# Design review: a nanobody against a DUF5666 domain-containing protein

The target was a DUF5666 domain-containing protein from Pseudonocardiaceae.

Target sequence: MRKLLLLVPVVLLLSGCASEWNGEVRFKVRTIGEISSGPVVALDVDGDKPSGTLEQLTSGVTKPDQLPAGVKVGDVVVCSVRQHDANGFDGGNTETAIGPCKRA

Starting nanobody, numbered sequentially rather than by an antibody scheme: QVQLQESGGGLVQPGGSLRLSCAASGFTFRKAWTSWVRQAPGEGREWVSSISRGTGLTFYAKSVKGRFTIARDNVKNTLYLLMDSLKSDDTAVYYCAKNSGNQPFKFGSWGQGTQVTVSS

Modelled complex:
């Protein structure tokens, strides 16, 4: 009597090396600053931080083209956030993209 | 050969603003964590801020959160620290660092530093 508890679990374990998280996150605009290539916008998570993220998400930066026109410091926006970790074996890092955003 | 060169330091009054820059070469800038660390006279080195690889998750020490902004330009291989609402306690040599590995607190390579002095 052979319990082929199946080779399927082994395949699933191997495919778990890449990870992805997506969500919409509420941010407050903290700073609109200037670097050599143009403006940059600093965002702080507004309220509860999202759960289940691949990296802790407390703040980040994005470019103005990801934001609605006329956004000012102190405004609240809701942004699409994607986190992707393509390879966790050899020191792969999570990459996080913030934007596009809309007014809250 | 990793090279990091800080600039933009100077003398500023309390409440003032300053932008530090760090030109980076000798590594794949977009794929590295990078950080600012400072050292006040007679003190040990204090972590200030880090930015993750790729796009920009940012991390700040409690003492600077809300006043400082870290940013990077992956095309120009340049790390920035935008400092606002400066206080006398912010007086230090500021160093740009390439992190070792994927952690905001482990530093592998350092620049020469740029002096920031906040005084009236």
């Amino acid at each position: 009597m052979r319990k082929l508890l199946l080779l399927v679990p082994v395949v699933l374990l191997l495919s778990g090396c890449a990870s992805e998280w997506n969500g919409e996150v509420r941010f407050k605009v903290r700073t609109i600053g200037e670097i050599s290539s143009g403006p940059v916008v600093a965002l702080d998570v507004d309220g509860d931080k999202p759960s289940g993220t691949l990296e802790q998400l407390t703040s980040g930066v994005t470019k103005p083209d990801q934001l609605p026109a006329g956004v000012k410091v102190g405004d609240v926006v809701v942004c699409s956030v994607r986190q992707h970790d393509a390879n966790g074996f050899d020191g792969g890092n999570t990459e996080t993209a913030i934007g596009p955003c809309k007014r809250a | 050969q990793v090279q990091l060169q800080e600039s933009g330091g100077g003398l500023v009054q309390p409440g003032g603003s300053l932008r530090l820059s760090c030109a980076a070469s000798g590594f794949t800038f977009r794929k590295a964590w990078t950080s600012w660390v400072r050292q006040a006279p007679g003190e040990g080195r204090e972590w200030v801020s880090s930015i993750s690889r790729g796009t920009g998750l940012t991390f700040y020490a409690k003492s600077v959160k809300g006043r400082f902004t870290i940013a990077r330009d992956n095309v120009k291989n340049t790390l920035y620290l935008l400092m606002d609402s400066l206080k006398s306690d912010d007086t230090a040599v500021y160093y740009c660092a390439k992190n070792s590995g994927n952690q905001p607190f482990k530093f592998g390579s350092w620049g020469q530093g740029t002096q920031v002095t906040v005084s009236s």

All structures and outcomes here were computed, and none reflects a measurement.

## Asn99Asp

The model suggested that Asn99Asp, in CDR3, left affinity far lower than that of the starting design. Asn99 had no stable contact with the target, yet with aspartate the nanobody could not be placed reliably. The contacts did not explain this, though the new negative charge may have disturbed the loop.

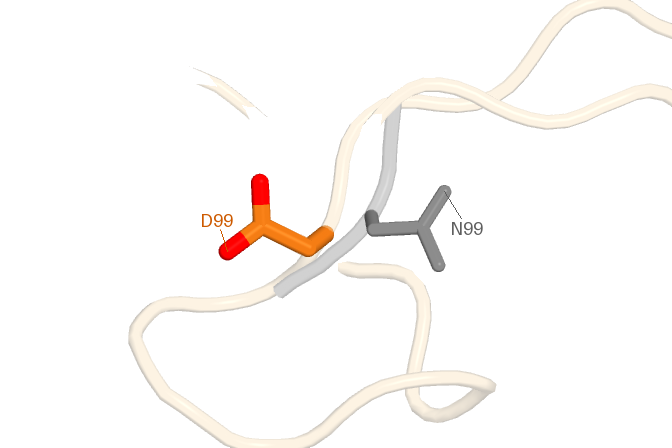
Asn99Asp, with the old side chain gray and the new one orange; target residues, blue in close-ups, are too distant to be drawn here. Here and below, any dashes link polar atoms that lie close in one sampled model; a bond that most other predictions lack is treated as absent in the text.

## Asn102Tyr

The CDR3 variant Asn102Tyr was predicted to bind about as well as the parent, the best design so far, and was not kept. Asn102 had hydrogen-bonded to target Asn93 and the Gly92 backbone, whereas tyrosine lay against Gly91 and Gly92. Packing over these glycines may have offset the lost bonds.

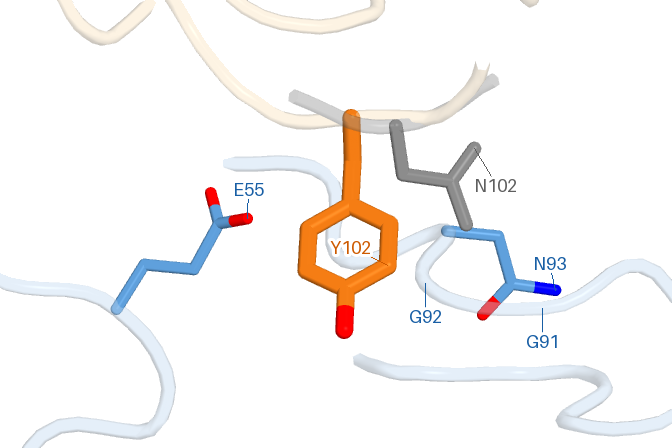
Asn102Tyr with target Glu55, Gly91, Gly92 and Asn93.

## Ser52Glu and Leu57Val

Together, Ser52Glu and Leu57Val in CDR2 seemed to leave predicted affinity far lower. Binder Ser52 had grazed target Glu55, and binder Leu57 had rested against the target's Glu55, Leu57 and Thr96. The variant had no dependable binding geometry. Repulsion between the glutamates or the shorter reach of valine could have been responsible.

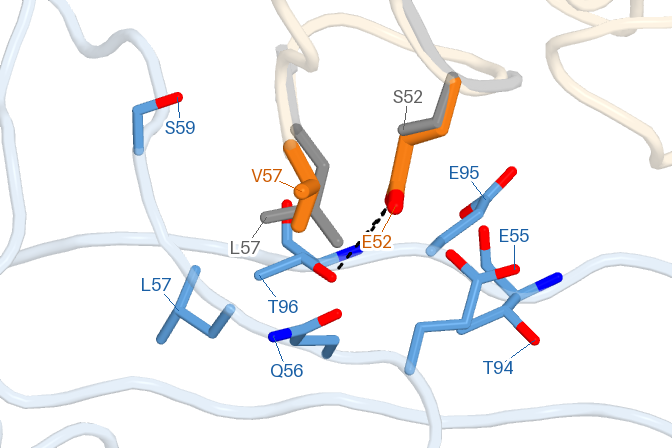
Ser52Glu and Leu57Val with target residues including Glu55, Leu57 and Thr96.

## Thr55Ser and Asn102Lys

Per the predictions, Thr55Ser with Asn102Lys appeared to boost binding, and this variant became the parent. In CDR2, Thr55 had hydrogen-bonded to the backbone of target Thr96, while serine only brushed Val61, Thr96 and Ala97. Lys102 exchanged the asparagine's hydrogen bonds for packing against target Gly91 and Gly92, and framework Tyr60 gained packing against target Arg30. Lysine's long chain may have suited the exposed glycine backbone, but neither mutation could be credited alone.

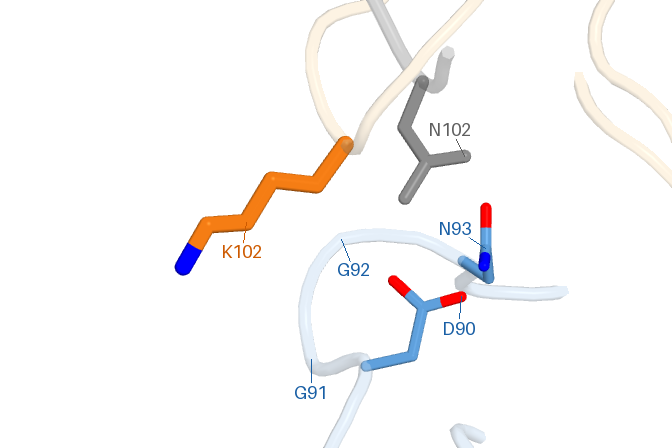
Asn102Lys with target Asp90, Gly91, Gly92 and Asn93.

## Gly56Ser and Phe59Ser

The model suggested that Gly56Ser with Phe59Ser, both in CDR2, left affinity far lower than before. Gly56 had formed main-chain hydrogen bonds with target Val61 and Thr96, and Phe59 had lightly touched target Gln56, Thr58 and Ser59. No convincing complex emerged. Serine may have fitted poorly at position 56, or losing the aromatic ring may have loosened CDR2.

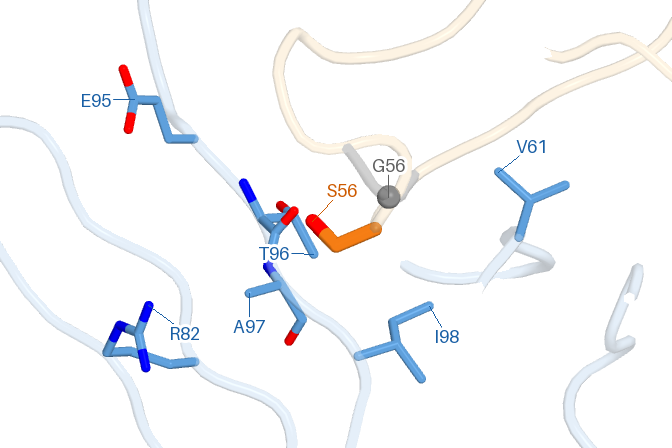
Gly56Ser, laid onto the parent's pose, with target residues including Val61, Thr96, Ala97 and Ile98.

## Thr58His

The Thr58His variant was predicted to be a far worse binder than the parent. In CDR2, Thr58 had paired its backbone with that of target Ser59, hydrogen-bonded through its hydroxyl to Ser59 and the Gly60 backbone, and nestled against Gly60 and Val61. With histidine, the model found no reliable arrangement. The ring probably could not reproduce the hydroxyl's bonds so close to the target strand.

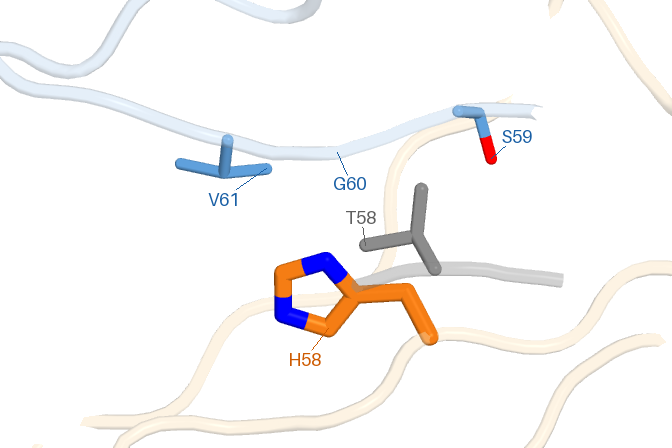
Thr58His with target Ser59, Gly60 and Val61.

## Thr58Tyr

Thr58Tyr seemed to leave modelled affinity far lower. The threonine's close fit along target Ser59 to Val61 gave way to an uncertain placement of the nanobody. Tyrosine also has a hydroxyl, but carries it at the far end of a ring, presumably beyond the position those hydrogen bonds required.

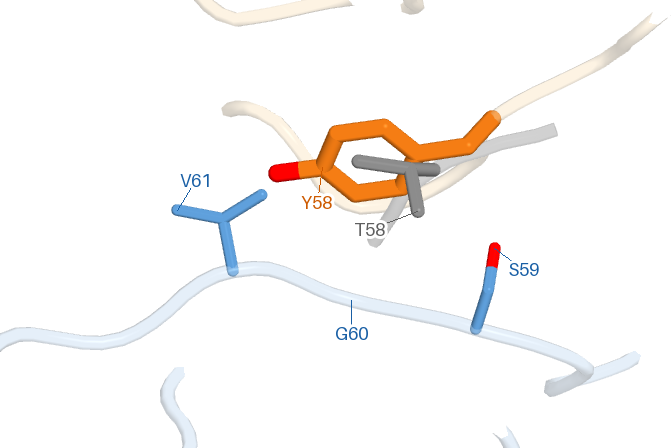
Thr58Tyr with target Ser59, Gly60 and Val61.

## Arg53Gln and Gly101Ser

In the calculations, Arg53Gln in CDR2 with Gly101Ser in CDR3 appeared to compromise binding severely. Arg53 had stretched along target Asn93, Thr94 and Glu95, forming a salt bridge with Glu95. Glutamine kept only the hydrogen bond to the Asn93 backbone, and Ser101 lacked the glycine's faint contact with Asn93.

Binder Leu57, Tyr60 and Ala71 also lost packing against target Leu57, Arg30 and Val40, respectively. The missing salt bridge was a plausible cause, although Gly101Ser may have contributed.

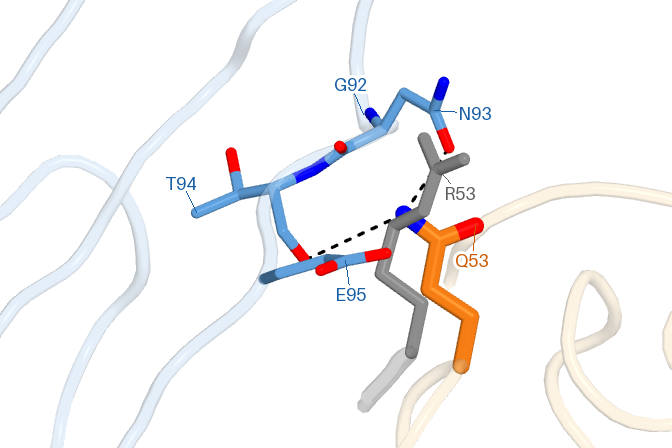
Arg53Gln with target Gly92, Asn93, Thr94 and Glu95.

## Ser52Asn and Thr58Tyr

The model suggested that Ser52Asn with Thr58Tyr left affinity far below the parent's. Binder Ser52 had no persistent target contact in this parent, while Thr58 held the target's Ser59 to Val61 strand. The variant could not be positioned with confidence. Thr58Tyr alone had done the same, so Ser52Asn evidently offered no rescue.

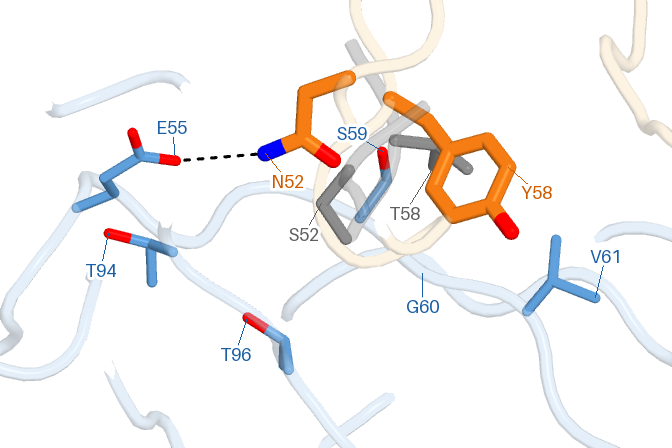
Ser52Asn and Thr58Tyr with target residues including Glu55, Ser59, Gly60 and Val61.

## Lys102Gly

The Lys102Gly variant was computed to be a worse binder than the parent. Lysine had covered target Gly91 and Gly92, whereas glycine scarcely reached Gly92. The loss probably reflected the missing side chain and its charge, and perhaps a more flexible CDR3.

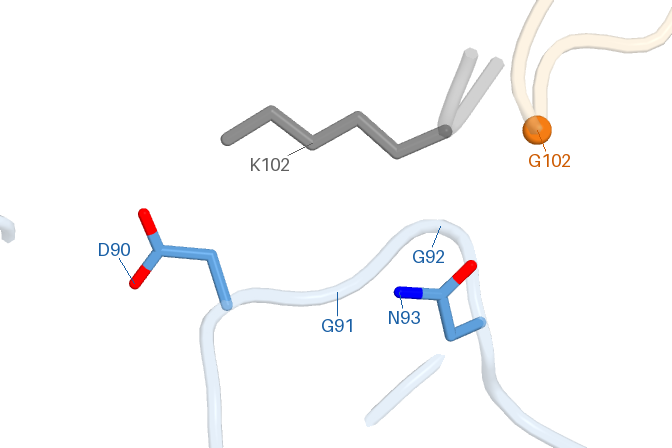
Lys102Gly with target Asp90, Gly91, Gly92 and Asn93.

## Leu57Gln and Thr58Asn

Leu57Gln combined with Thr58Asn seemed to leave predicted affinity far lower. The parent's leucine had leaned on target Glu55, Leu57 and Thr96, next to the threonine's bonds with Ser59 and Gly60. The two amides yielded no trustworthy complex. Polarity alone apparently could not replace this combination of nonpolar packing and a well-placed hydroxyl, though each mutation's share was unresolved.

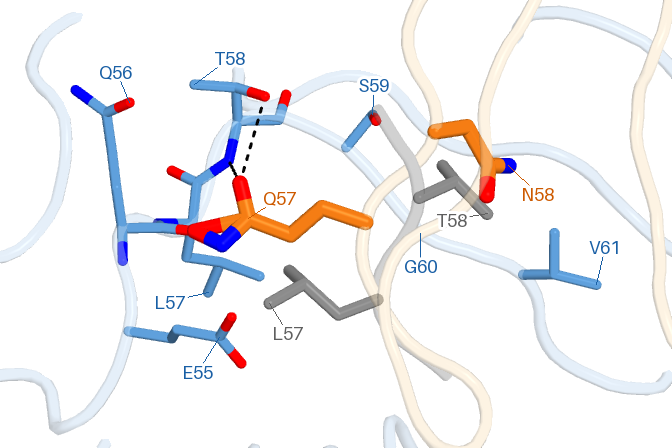
Leu57Gln and Thr58Asn with the target stretch from Glu55 to Val61.

## Arg53His

Per the model, Arg53His appeared to compromise binding greatly. Histidine hydrogen-bonded to the backbones of target Asn93 and Thr94 and still packed against Asn93 and Glu95. However, the salt bridge to Glu95 disappeared, as did binder Tyr60's packing against target Arg30. Both replacements tried for Arg53 thus retained backbone bonding but lost the ion pair, suggesting that arginine's charge and reach mattered.

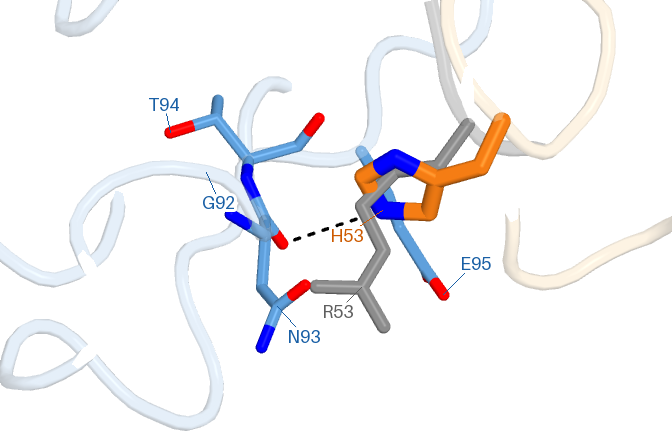
Arg53His with target Gly92, Asn93, Thr94 and Glu95.

## Lys102Ser

The model suggested that Lys102Ser left affinity lower than before. Serine kept contact with target Gly92 but lost the lysine's contact with Gly91. Taken with the glycine variant, this implied that lysine contributed through its length, its charge or both.

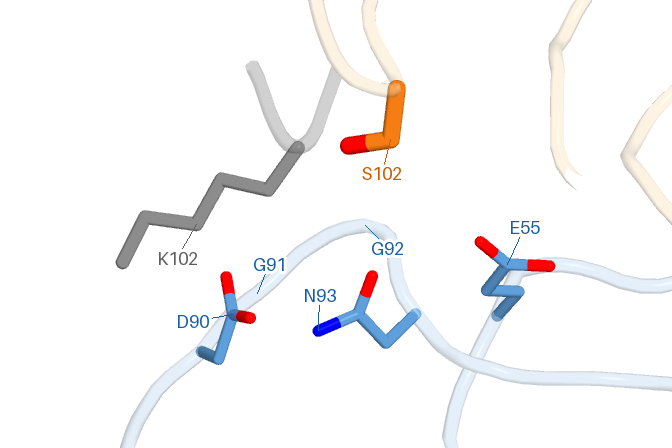
Lys102Ser with target Glu55 and Asp90 to Asn93.

## Gly56Gln

The Gly56Gln variant was predicted to be a far better binder than the parent, and replaced it. Glutamine preserved the main-chain pairing with target Val61 while giving up that with Thr96. Its side chain added hydrogen bonds to target Thr62 and the backbones of Val61 and Ile98, and rested against Ala97. Binder Tyr60 lost its packing against target Arg30.

An amide can both donate and accept hydrogen bonds, and here it probably helped by linking two target strands. The result also showed that the earlier Gly56Ser and Phe59Ser outcome did not reflect a strict need for glycine.

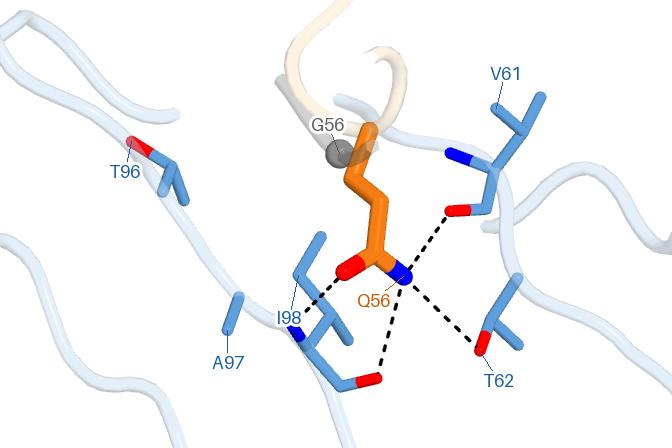
Gly56Gln with target Val61, Thr62, Thr96, Ala97 and Ile98.

## Gln103Arg

Gln103Arg, in CDR3, seemed to leave predicted affinity higher, and it was carried forward. Neither residue made steady contact with the target. Elsewhere, binder Arg30 gained a salt bridge to target Glu95, and binder Arg53 and Ala71 gained packing against target Thr94 and Ile35, respectively. The benefit was presumably indirect, through loop shape or overall charge.

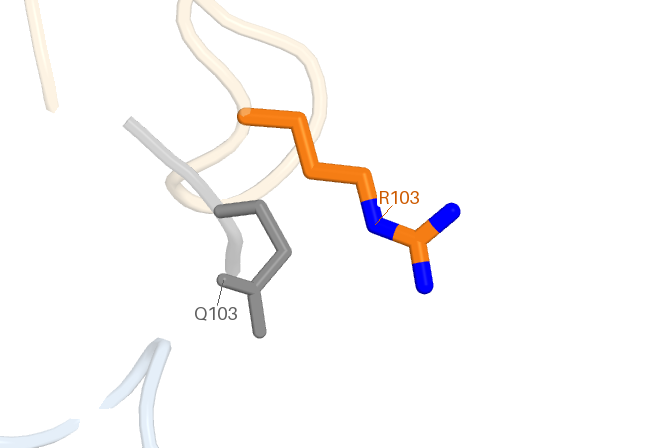
Gln103Arg, with no target residue near enough to be drawn.

## Leu57Lys and Arg103Met

Per the predictions, Leu57Lys with Arg103Met appeared to compromise binding heavily. Binder Leu57 had packed against target Glu55 and Leu57. Lysine instead formed a salt bridge with target Glu55, hydrogen-bonded to the target's Gln56 backbone and touched Thr96, while the backbone of binder Gly54 gained a bond to target Glu95.

Against these gains, binder Arg30 lost its salt bridge, and binder Trp33 and Arg53 lost packing against target Glu55 and Thr94, respectively. The new polar contacts apparently did not compensate, and either mutation could have caused the decline.

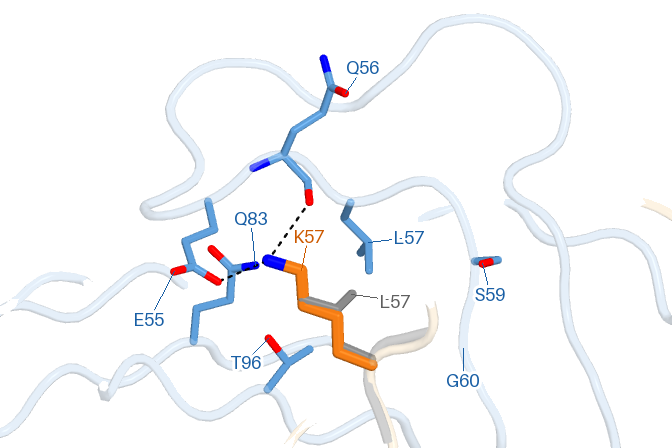
Leu57Lys with target residues including Glu55, Gln56, Leu57 and Thr96.

## Thr58Tyr

The model suggested that Thr58Tyr, now made in the parent carrying Gln56 and Arg103, left affinity far lower. Threonine had still been bonded to target Ser59 and Gly60 and packed against Gly60 and Val61, and tyrosine again gave no credible placement. The gains elsewhere had apparently not relaxed the need for a close fit here.

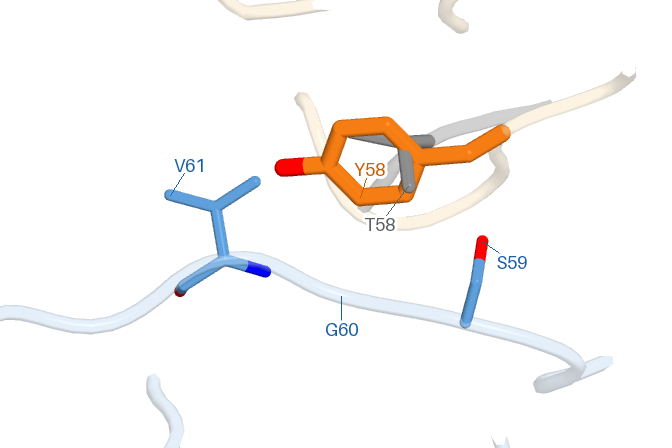
Thr58Tyr beside target Ser59, Gly60 and Val61.

## The final design

The best design carried Thr55Ser, Gly56Gln, Asn102Lys and Gln103Arg. It was predicted to bind far better than the starting nanobody, with a confidently modelled interface.

Final sequence: QVQLQESGGGLVQPGGSLRLSCAASGFTFRKAWTSWVRQAPGEGREWVSSISRGSQLTFYAKSVKGRFTIARDNVKNTLYLLMDSLKSDDTAVYYCAKNSGKRPFKFGSWGQGTQVTVSS

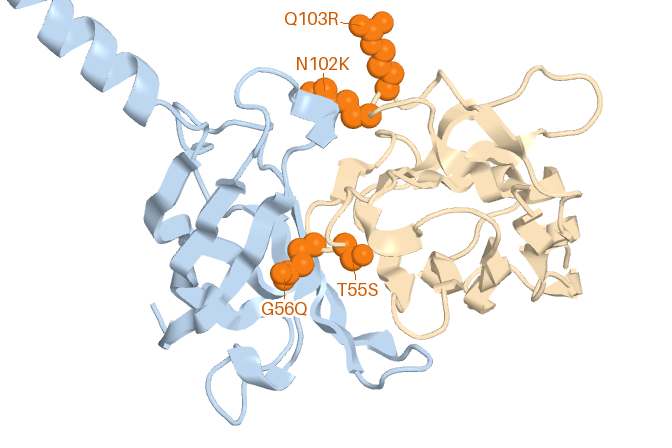
The whole final complex, with the target pale blue, the binder pale orange and the side chains that differ from the start as orange spheres.

## What the predictions favored

The predictions favored a CDR2 lying closely along the target's Ser59 to Thr62 strand. Binder Gln56, the largest single gain, supplied an amide that reached across to target Ile98. Binder Thr58 supplied a compact side chain with a hydroxyl near the backbone. Nonpolar leucine appeared preferable at binder position 57, although it was never mutated alone.

Long, positively charged side chains were favored near the target's glutamates. In the final complex, binder Arg53 and Arg30 paired with target Glu95, while binder Lys102 paired with target Glu55 and lay against Gly92. Arginine was also favored at binder position 103 without steady contact, whereas the contribution of Ser55 was never isolated.

Binder Trp33 contacted target Glu55 and Gly92. Framework residues Arg19, Tyr60, Phe68, Thr69, Ala71, Asp73, Lys76, Tyr80 and Leu82 met the target between Arg30 and Val40. None of these binder positions was varied, so their preferences remained unknown.

The predictions argued against rings at binder position 58, loss of the arginine at 53, very small residues at 102 and aspartate at 99. Substitutions at 52, 57, 59 and 101 fared poorly only as parts of pairs, which made the evidence against each less certain.